# Side-chain swaps in a minibinder against a Deinococcus DM13 domain-containing protein

Target sequence: MNLSRSTALAFFLTGSLWAAAQSAVPLSGLVERTGTFGGTATATRGTVVVFRNRDGTTHLLLHKFSTAASAGLQVWLSKGTPQQGNRTLVSSGLGLRLGGLTQFKGNFEFALPSGVDMSAGFQSVVLWSEEQKKVVAVAQLE

Starting binder sequence: MSLDAVLKIFKKLLEKYKDDDEAMSELFVFILKQLNKMYEKASPEHREKIDEFGAYLKEKYWEE

In silico complex, binder last:
């Protein structure tokens, strides 16, 4: 491939690369861990997948997620004991904040920072409410 | 069974259960796992087809 290219070639490569290769990262990869929000004590539902893409990045997938509307919802990955009453799940020593939620139903995706080692004791995905200062739901990872 | 046949079955199952959130959640995880199992054993040509199916999943069943 060289930079000296015809207009027709550039037009063709531009069209095919933009439409097929670069529109989205495909859901083809390794399911490293799974978990589920649910149970009788919480309104939060949905499937959690720790998914390693073919490019080596890792994402947390929330599929068919729903929860009660609340301000300041945050999604965390945590090493702490996976109990809803355990606020240390979101401590800086045990937890890793992945991002906030401003929508309460749907499919969501959060990139894990590079270098995160899932074998280093991460046990759960935690939904934290900054408004209520409490753990709203915990999905134990398997 | 051929790759094309397996992927056709997956499309049929996804369409069958598209309005059943609980079934879709279980099916989604199952399909992701099966795609990776096939990918690990696949030729480069088949890996490309599996990645194309992964893009179909994202476009049709994730981002909609």
């Amino acid at each position: 491939m060289n930079l000296s290219r015809s207009t027709a070639l550039a037009f063709f490569l531009t069209g095919s690369l933009w439409a097929a290769a670069q529109s989205a990262v495909p859901l083809s990869g390794l399911v490293e861990r799974t978990g589920t929000f649910g149970g009788t004590a919480t309104a939060t539902r949905g499937t959690v997948v720790v998914f390693r893409n073919r490019d080596g990045t890792t994402h947390l997938l929330l599929h068919k997620f729903s929860t009660a509307a609340s301000a300041g919802l945050q999604v965390w990955l945590s090493k702490g004991t996976p109990q809803q009453g355990n606020r240390t799940l979101v401590s800086s020593g045990l937890g890793l904040r992945l991002g906030g939620l401003t929508q309460f139903k749907g499919n969501f995706e959060f990139a894990l920072p590079s270098g995160v080692d899932m074998s280093a004791g991460f046990q759960s995905v935690v939904l934290w409410s900054e408004e209520q200062k409490k753990v709203v739901a915990v999905a134990q990872l398997e | 069974m051929s790759l094309d046949a397996v992927l056709k079955i997956f499309k049929k199952l996804l369409e069958k259960y598209k309005d059943d959130d609980e079934a879709m959640s279980e099916l989604f995880v199952f399909i992701l796992k099966q795609l990776n199992k096939m990918y690990e054993k696949a030729s480069p040509e088949h890996r490309e087809k599996i990645d194309e199916f992964g893009a179909y999943l994202k476009e049709k069943y994730w981002e909609e």

The site on this DM13 domain-containing protein combines a loop, Ser23 to Gly29, with strands bearing Val31, Phe51, Leu61 and His63. The target's Arg54, Lys64, Asn107 and Glu109 offer polar partners. The 64-residue binder engages mainly through helices 2 and 3, gathering Phe28, Leu32, Leu57 and the loop residue Trp62 around target Leu27.

Every structure and effect reported here rests on a computed prediction of the interface, not on measurement. Each mutant is built from and compared with the best design so far, the incumbent. Residues belong to the binder unless assigned to the target.

## Around the target's Ser23–Gly29 loop

A55R+K58R alters helix 3, where Ala55 grazes target Pro26 and Leu27. Lys58 hydrogen-bonds to the target's Val25 backbone, lies against its Leu27 and pairs with its Glu109. The mutant outperforms the starting design in silico and becomes the incumbent. Arg55 rests on target Ala24 and Pro26, while Arg58 keeps the lysine's contacts and adds packing against target Val25. Fuller coverage of the loop probably helps, though either swap could be responsible.

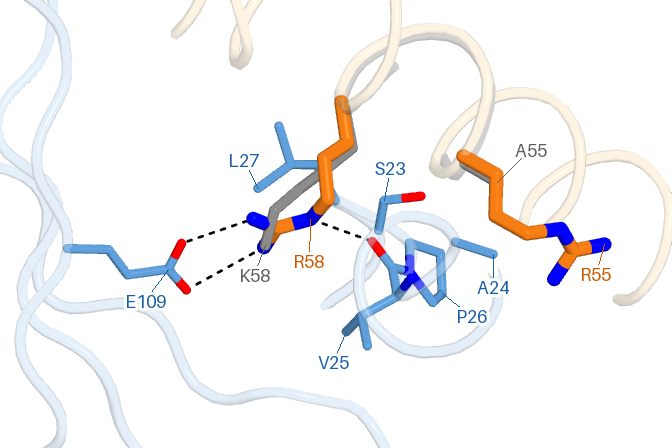
A55R+K58R, with old side chains gray, new ones orange, and target residues including Ala24, Val25, Pro26 and Glu109 blue. Here and below, any dashes link polar atoms that lie close in one sampled model; the text goes by what most predictions agree on, which may be fewer bonds.

D51N+Y61E replaces Asp51, which hydrogen-bonds to target Ser28, and Tyr61, which skims target His63 and Asn107. It underperforms by a wide margin. In a shifted pose, Asn51 keeps its bond and Glu61 bonds to both target neighbours, but Trp62 loses its backbone bond to target Asn107. Removing a negative charge near target Arg54 may be the cost.

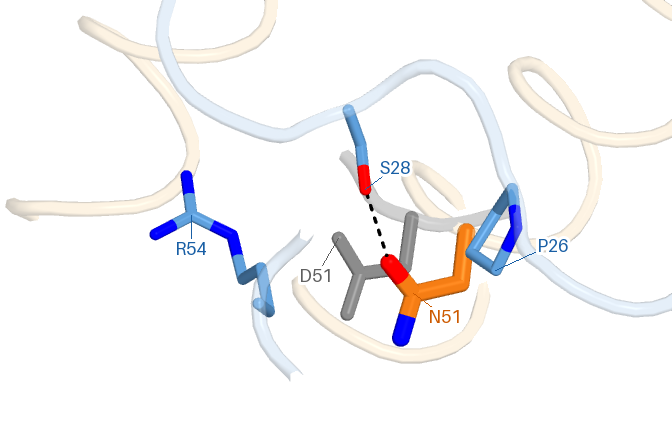
D51N beside target Pro26, Ser28 and Arg54.

In N36H+M38L, the outgoing Asn36 lies on target Gly29 and Leu30 and hydrogen-bonds to target Arg54, whereas Met38 has no lasting contact. This mutant underperforms. His36 retains the packing without the bond, and Leu38 stays clear of the target. A hydrogen bond lost with no replacement at position 36 is one plausible cause.

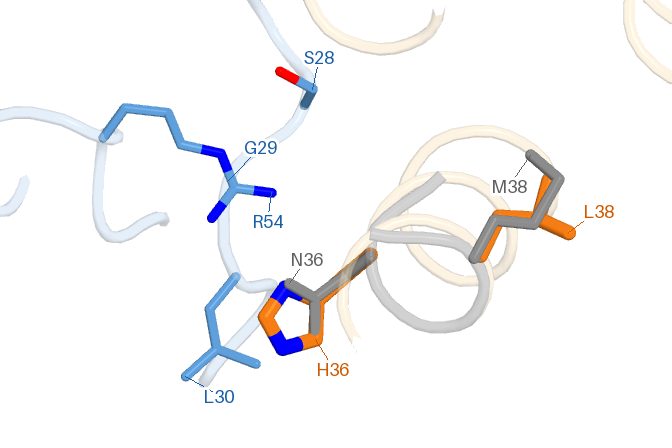
N36H+M38L, shown with target Gly29, Leu30 and Arg54.

S25M+V29I+N36Q+D51G changes Ser25 and Val29, both lightly touching target Thr47, along with the hydrogen-bond partners of target Arg54 and Ser28. It underperforms severely, and no reliable pose emerges. Disturbing two polar contacts while putting a flexible glycine into helix 3 could account for this.

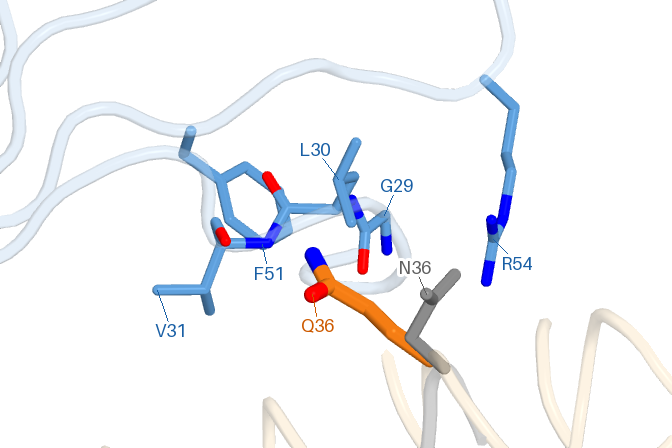
N36Q laid onto the incumbent's pose, near target Gly29, Leu30 and Arg54.

Y39R+D51A+G54A+E63T replaces Tyr39, which leans on target Arg54; Asp51, bonded to target Ser28; Gly54, bonded backbone to backbone with target Leu27; and Glu63, which brushes target Ser23. The mutant falls far below the incumbent and cannot be placed with confidence. Repulsion between arginines, loss of the aspartate and crowding at position 54 are all candidates.

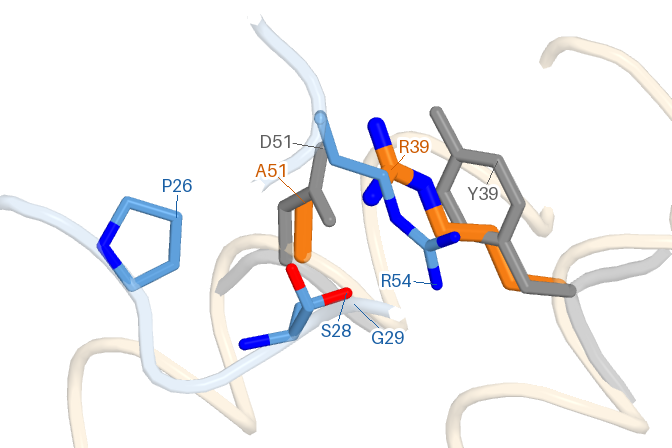
Y39R+D51A superimposed on the incumbent's pose, with target Pro26, Ser28 and Arg54.

K18Y+K33R+D51S+R55F spans the interface: Lys18 grazes target Lys64, Lys33 lies on target Val31, and Asp51 and Arg55 hold the target loop. It underperforms heavily in silico. The binder adopts a different pose, with Arg33 paired to target Glu142 and Phe55 against target Leu30, Phe51, Asn53 and Arg54. Tyr18 and Ser51 make little or no contact. The new interactions apparently do not replace the hold on the loop.

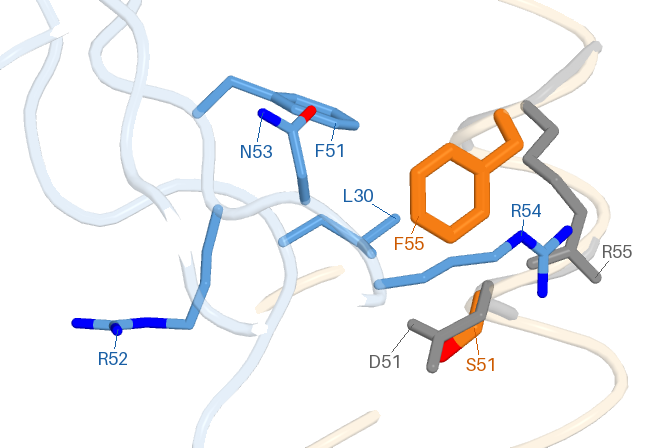
R55F+D51S near target Leu30, Phe51 and Arg54, with the incumbent laid onto the new pose.

L32I+R55K makes two conservative swaps. Leu32 nestles among target Leu27, Val31 and Phe51, and Arg55 covers target Ala24 and Pro26. The pair greatly underperforms. Ile32 keeps the same partners and Lys55 loses only target Ala24, so the contacts hardly explain so large a drop. Isoleucine's β-branch may fit this helical position less well.

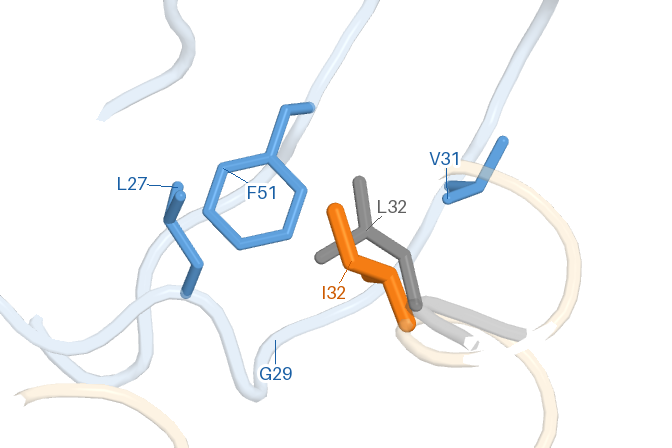
L32I among target Leu27, Val31 and Phe51.

D51R+R55Q reverses the charge facing target Ser28 and neutralizes the one over target Ala24 and Pro26. The mutant underperforms sharply. The pose shifts, Arg51 reaches the target's Asn53 backbone and Arg54, and Gln55 scarcely makes contact. Phe28 and Leu32 both leave target Leu27, suggesting that these polar positions help keep the hydrophobic centre aligned.

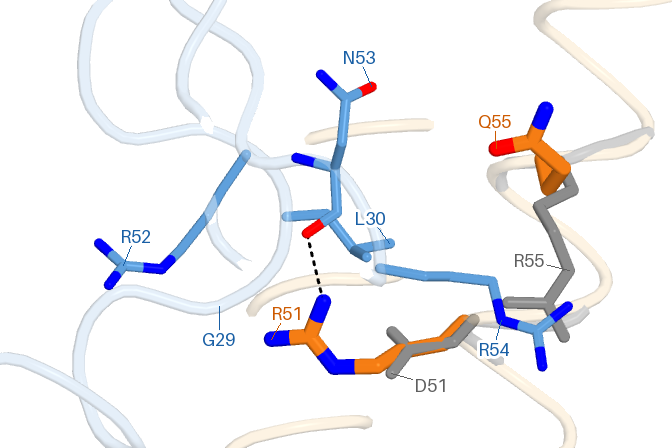
D51R+R55Q near target Asn53 and Arg54, with the incumbent laid onto the new pose.

## The salt bridges to target Lys64 and Glu109

D21E+R58W lengthens Asp21, the partner of target Lys64, and replaces Arg58, which links the target's Val25 backbone and Glu109. It underperforms by a large margin. Glu21 loses its salt bridge, and Trp58 lies against target Val25, Pro26, Leu27 and Leu61 with neither polar link. The pose shifts and Gly54 loses its backbone bond. Extra hydrophobic contact seems a poor trade for these interactions.

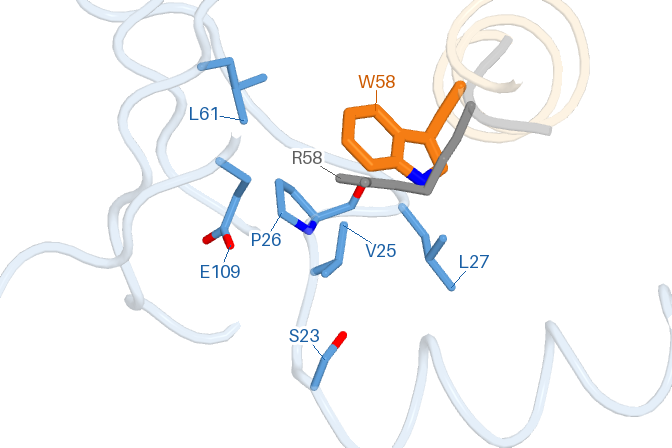
R58W with target Val25, Leu27, Leu61 and Glu109.

N36T+D51L+R58Y+E63K exchanges the partners of target Arg54, Ser28 and Glu109, plus the peripheral Glu63. The result is far poorer in silico, with no dependable pose. Changing three polar anchors at once is a likely cause, but their contributions cannot be separated.

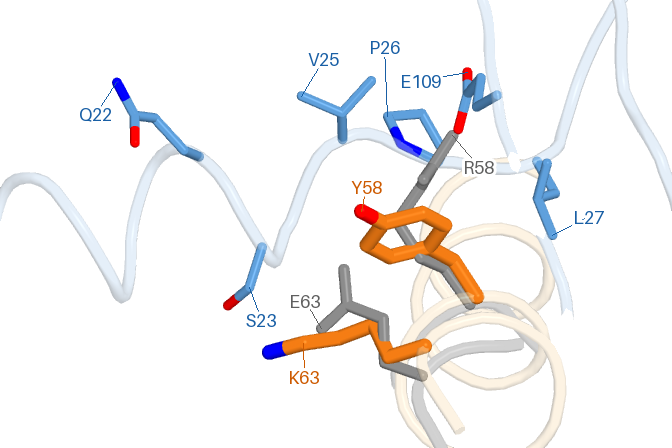
R58Y+E63K laid onto the incumbent's pose, beside target Ser23, Val25 and Glu109.

## The surface around target Leu27 and His63

F28Y+Y39F adds a hydroxyl to Phe28, which sits against target Leu27 and His63, and removes one from Tyr39, over target Arg54. This mutant strongly underperforms. Both rings keep their partners, but Asn36 loses its bond to target Arg54, and Arg58 its packing against target Val25. Burying a hydroxyl at position 28 may be costly.

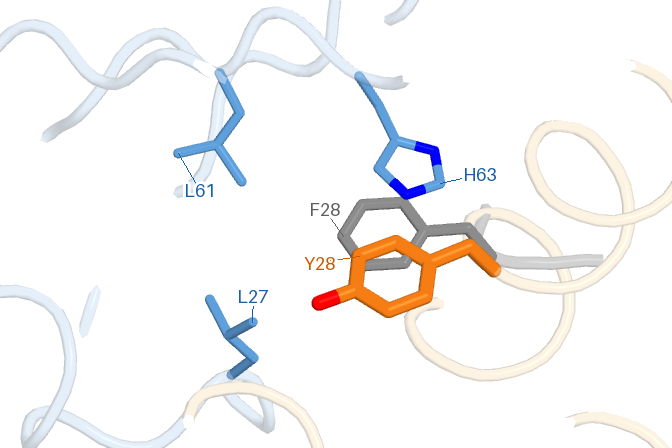
F28Y against target Leu27, Leu61 and His63.

F28Y+L35D combines the same swap with a change at Leu35, which only brushes target Leu27 and Arg54. It too underperforms greatly. Tyr28 packs as before, and Asp35 has no persistent contact. The repeated loss casts suspicion on the tyrosine, although it is never tested alone, and aspartate could itself destabilize helix 2.

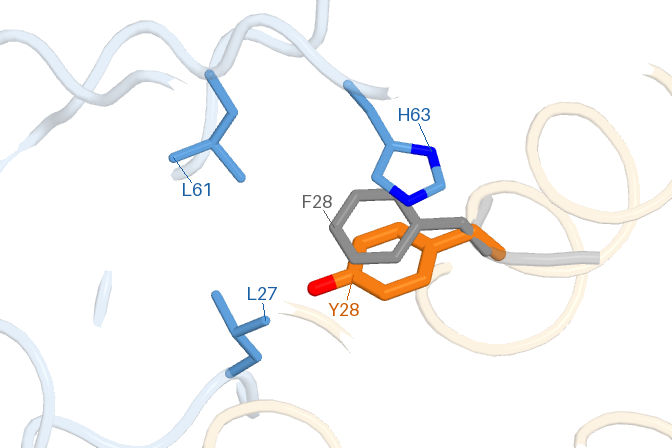
F28Y in this mutant, with target Leu27, Leu61 and His63.

E59K+W62F alters Glu59, which skims target Ser23 and Ala24, and Trp62, which contacts target Leu27, Leu61, His63, Asn107 and Phe108. The mutant roughly matches the incumbent and is not kept. Lys59 has no stable partner. Phe62 gives up the target's Leu27, His63 and the backbone bond to its Asn107, but reaches its Glu109, while Lys18, Met24 and Ser25 gain contacts. A smaller aromatic ring appears adequate here.

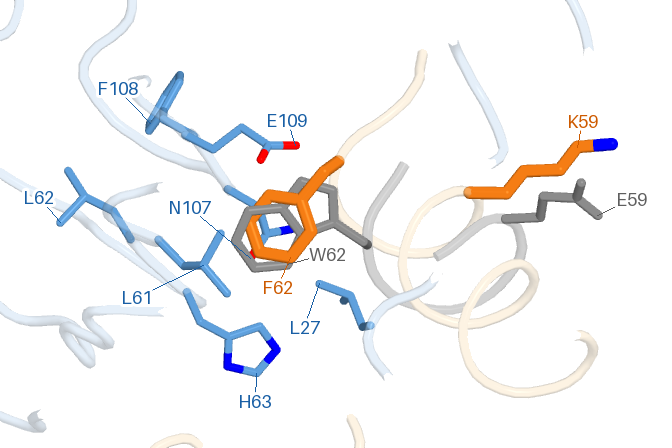
W62F+E59K with target Leu61, Asn107, Phe108 and Glu109.

K33R+G54A changes the lysine on target Val31 and the glycine whose backbone bonds to target Leu27. It underperforms drastically, leaving no trustworthy pose. Such a close approach of two backbones may leave no room even for a methyl group, though Arg33 could also contribute.

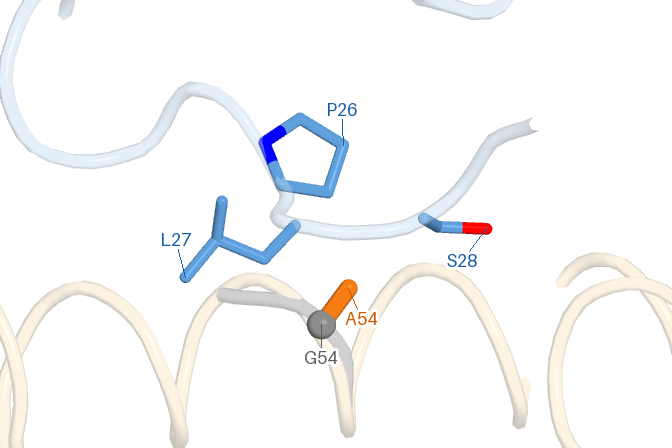
G54A superimposed on the incumbent's pose, beside target Pro26, Leu27 and Ser28.

M24T+S25Y+G54M+R55I swaps two residues in light contact with target His63 and Lys64, together with Gly54 and Arg55 on the target loop. The mutant falls well short of the incumbent, and its placement is uncertain. This fits a need for glycine at position 54, although bulky Tyr25 or the loss of Arg55 may also matter.

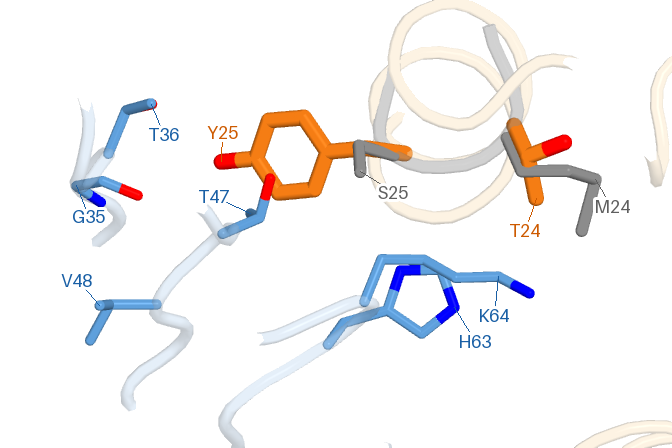
S25Y+M24T laid onto the incumbent's pose, near target Thr47, His63 and Lys64.

## The flanks at target Gly29 and Asn107–Glu109

M24S+N36H+Y61E+W62F changes Met24 and Tyr61, both grazing target His63; Asn36, bonded to target Arg54; and Trp62, over target Leu61 and Phe108. The mutant outperforms the incumbent in silico, and all four swaps are carried forward. His36 now hydrogen-bonds to the target's Gly29 backbone, Glu61 bonds to target His63 and Asn107, and Phe62 covers target Leu61 and Asn107 to Glu109. Ser24 remains marginal, but Ser25 gains bonds to target His63, and Lys18 a backbone bond to target Lys64.

The richer hydrogen-bond network probably underlies the gain. Three of these swaps appear earlier in mutants that tie or underperform, so their value seems to depend on the accompanying changes, and none of the four can take sole credit.

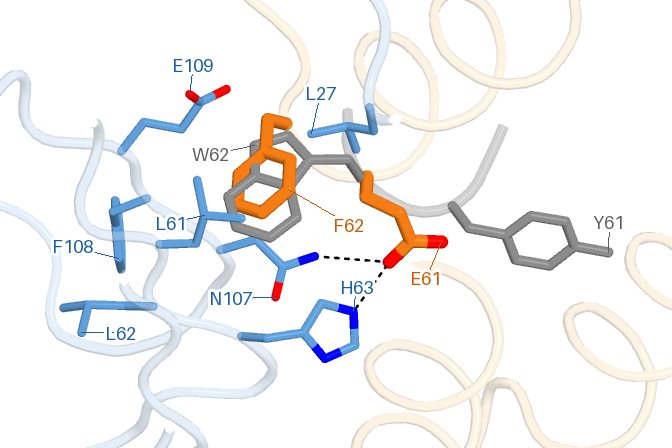
W62F+Y61E with target Leu61, His63, Asn107 and Phe108.

V29H+K33D+Y39F+R58Y replaces Val29, which brushes target Thr34; Lys33 and Tyr39, resting on target Val31 and Arg54; and Arg58, now bonded to target Val25, Asn53 and Glu109. It underperforms the new incumbent by a wide margin. His29 meets target Thr34, Asp33 largely withdraws and Phe39 keeps its partner. Tyr58 lies on target Val25, Leu27 and Glu109 without polar bonds, again suggesting that a ring cannot stand in for a positive charge here.

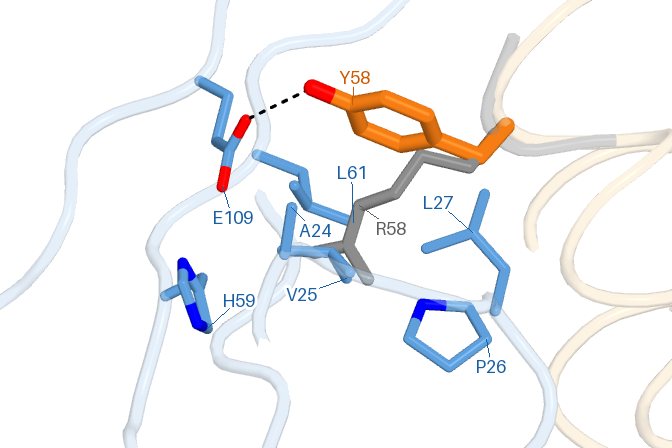
R58Y beside target Val25, Leu27 and Glu109.

## The whole interface

The best design carries M24S+N36H+A55R+K58R+Y61E+F62 in place of Trp62. It far outperforms the starting design in silico, and its interface is predicted with confidence.

Final binder sequence: MSLDAVLKIFKKLLEKYKDDDEASSELFVFILKQLHKMYEKASPEHREKIDEFGRYLREKEFEE

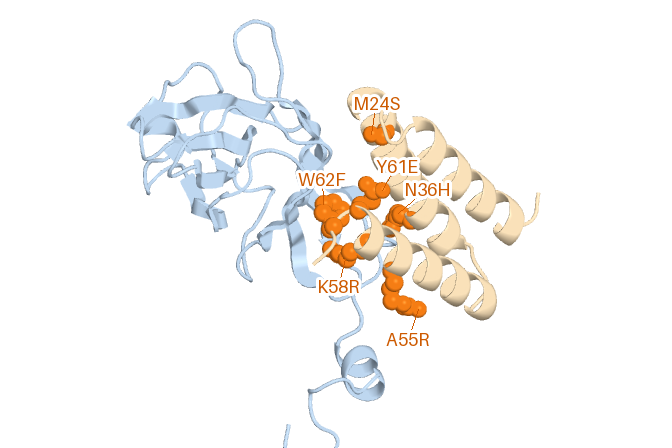
The final complex, with the target pale blue, the binder pale orange and side chains that differ from the start as orange spheres.

The predictions favor a hydrophobic centre of Phe28, Leu32 and Leu57 around target Leu27, with glycine at position 54 letting the backbones meet. Along the target loop they favor aspartate at 51 for target Ser28, arginine at 55 over target Ala24 and Pro26, and a long positive side chain at 58 joining the target's Val25 backbone to its Glu109.

On the flanks, the preferred design sets Asp21 against target Lys64, Lys33 on target Val31, Tyr39 and Glu40 at target Arg54, and an aromatic ring at 62 over target Leu61 and Phe108. Ser25, His36 and Glu61 supply hydrogen bonds, with the latter two favored in combination with Ser24 and Phe62.

The predictions disfavor replacing Asp51, enlarging Gly54, placing an aromatic residue at 58 and adding a hydroxyl to Phe28. Every mutant with such a change underperforms greatly, though each also carries other swaps.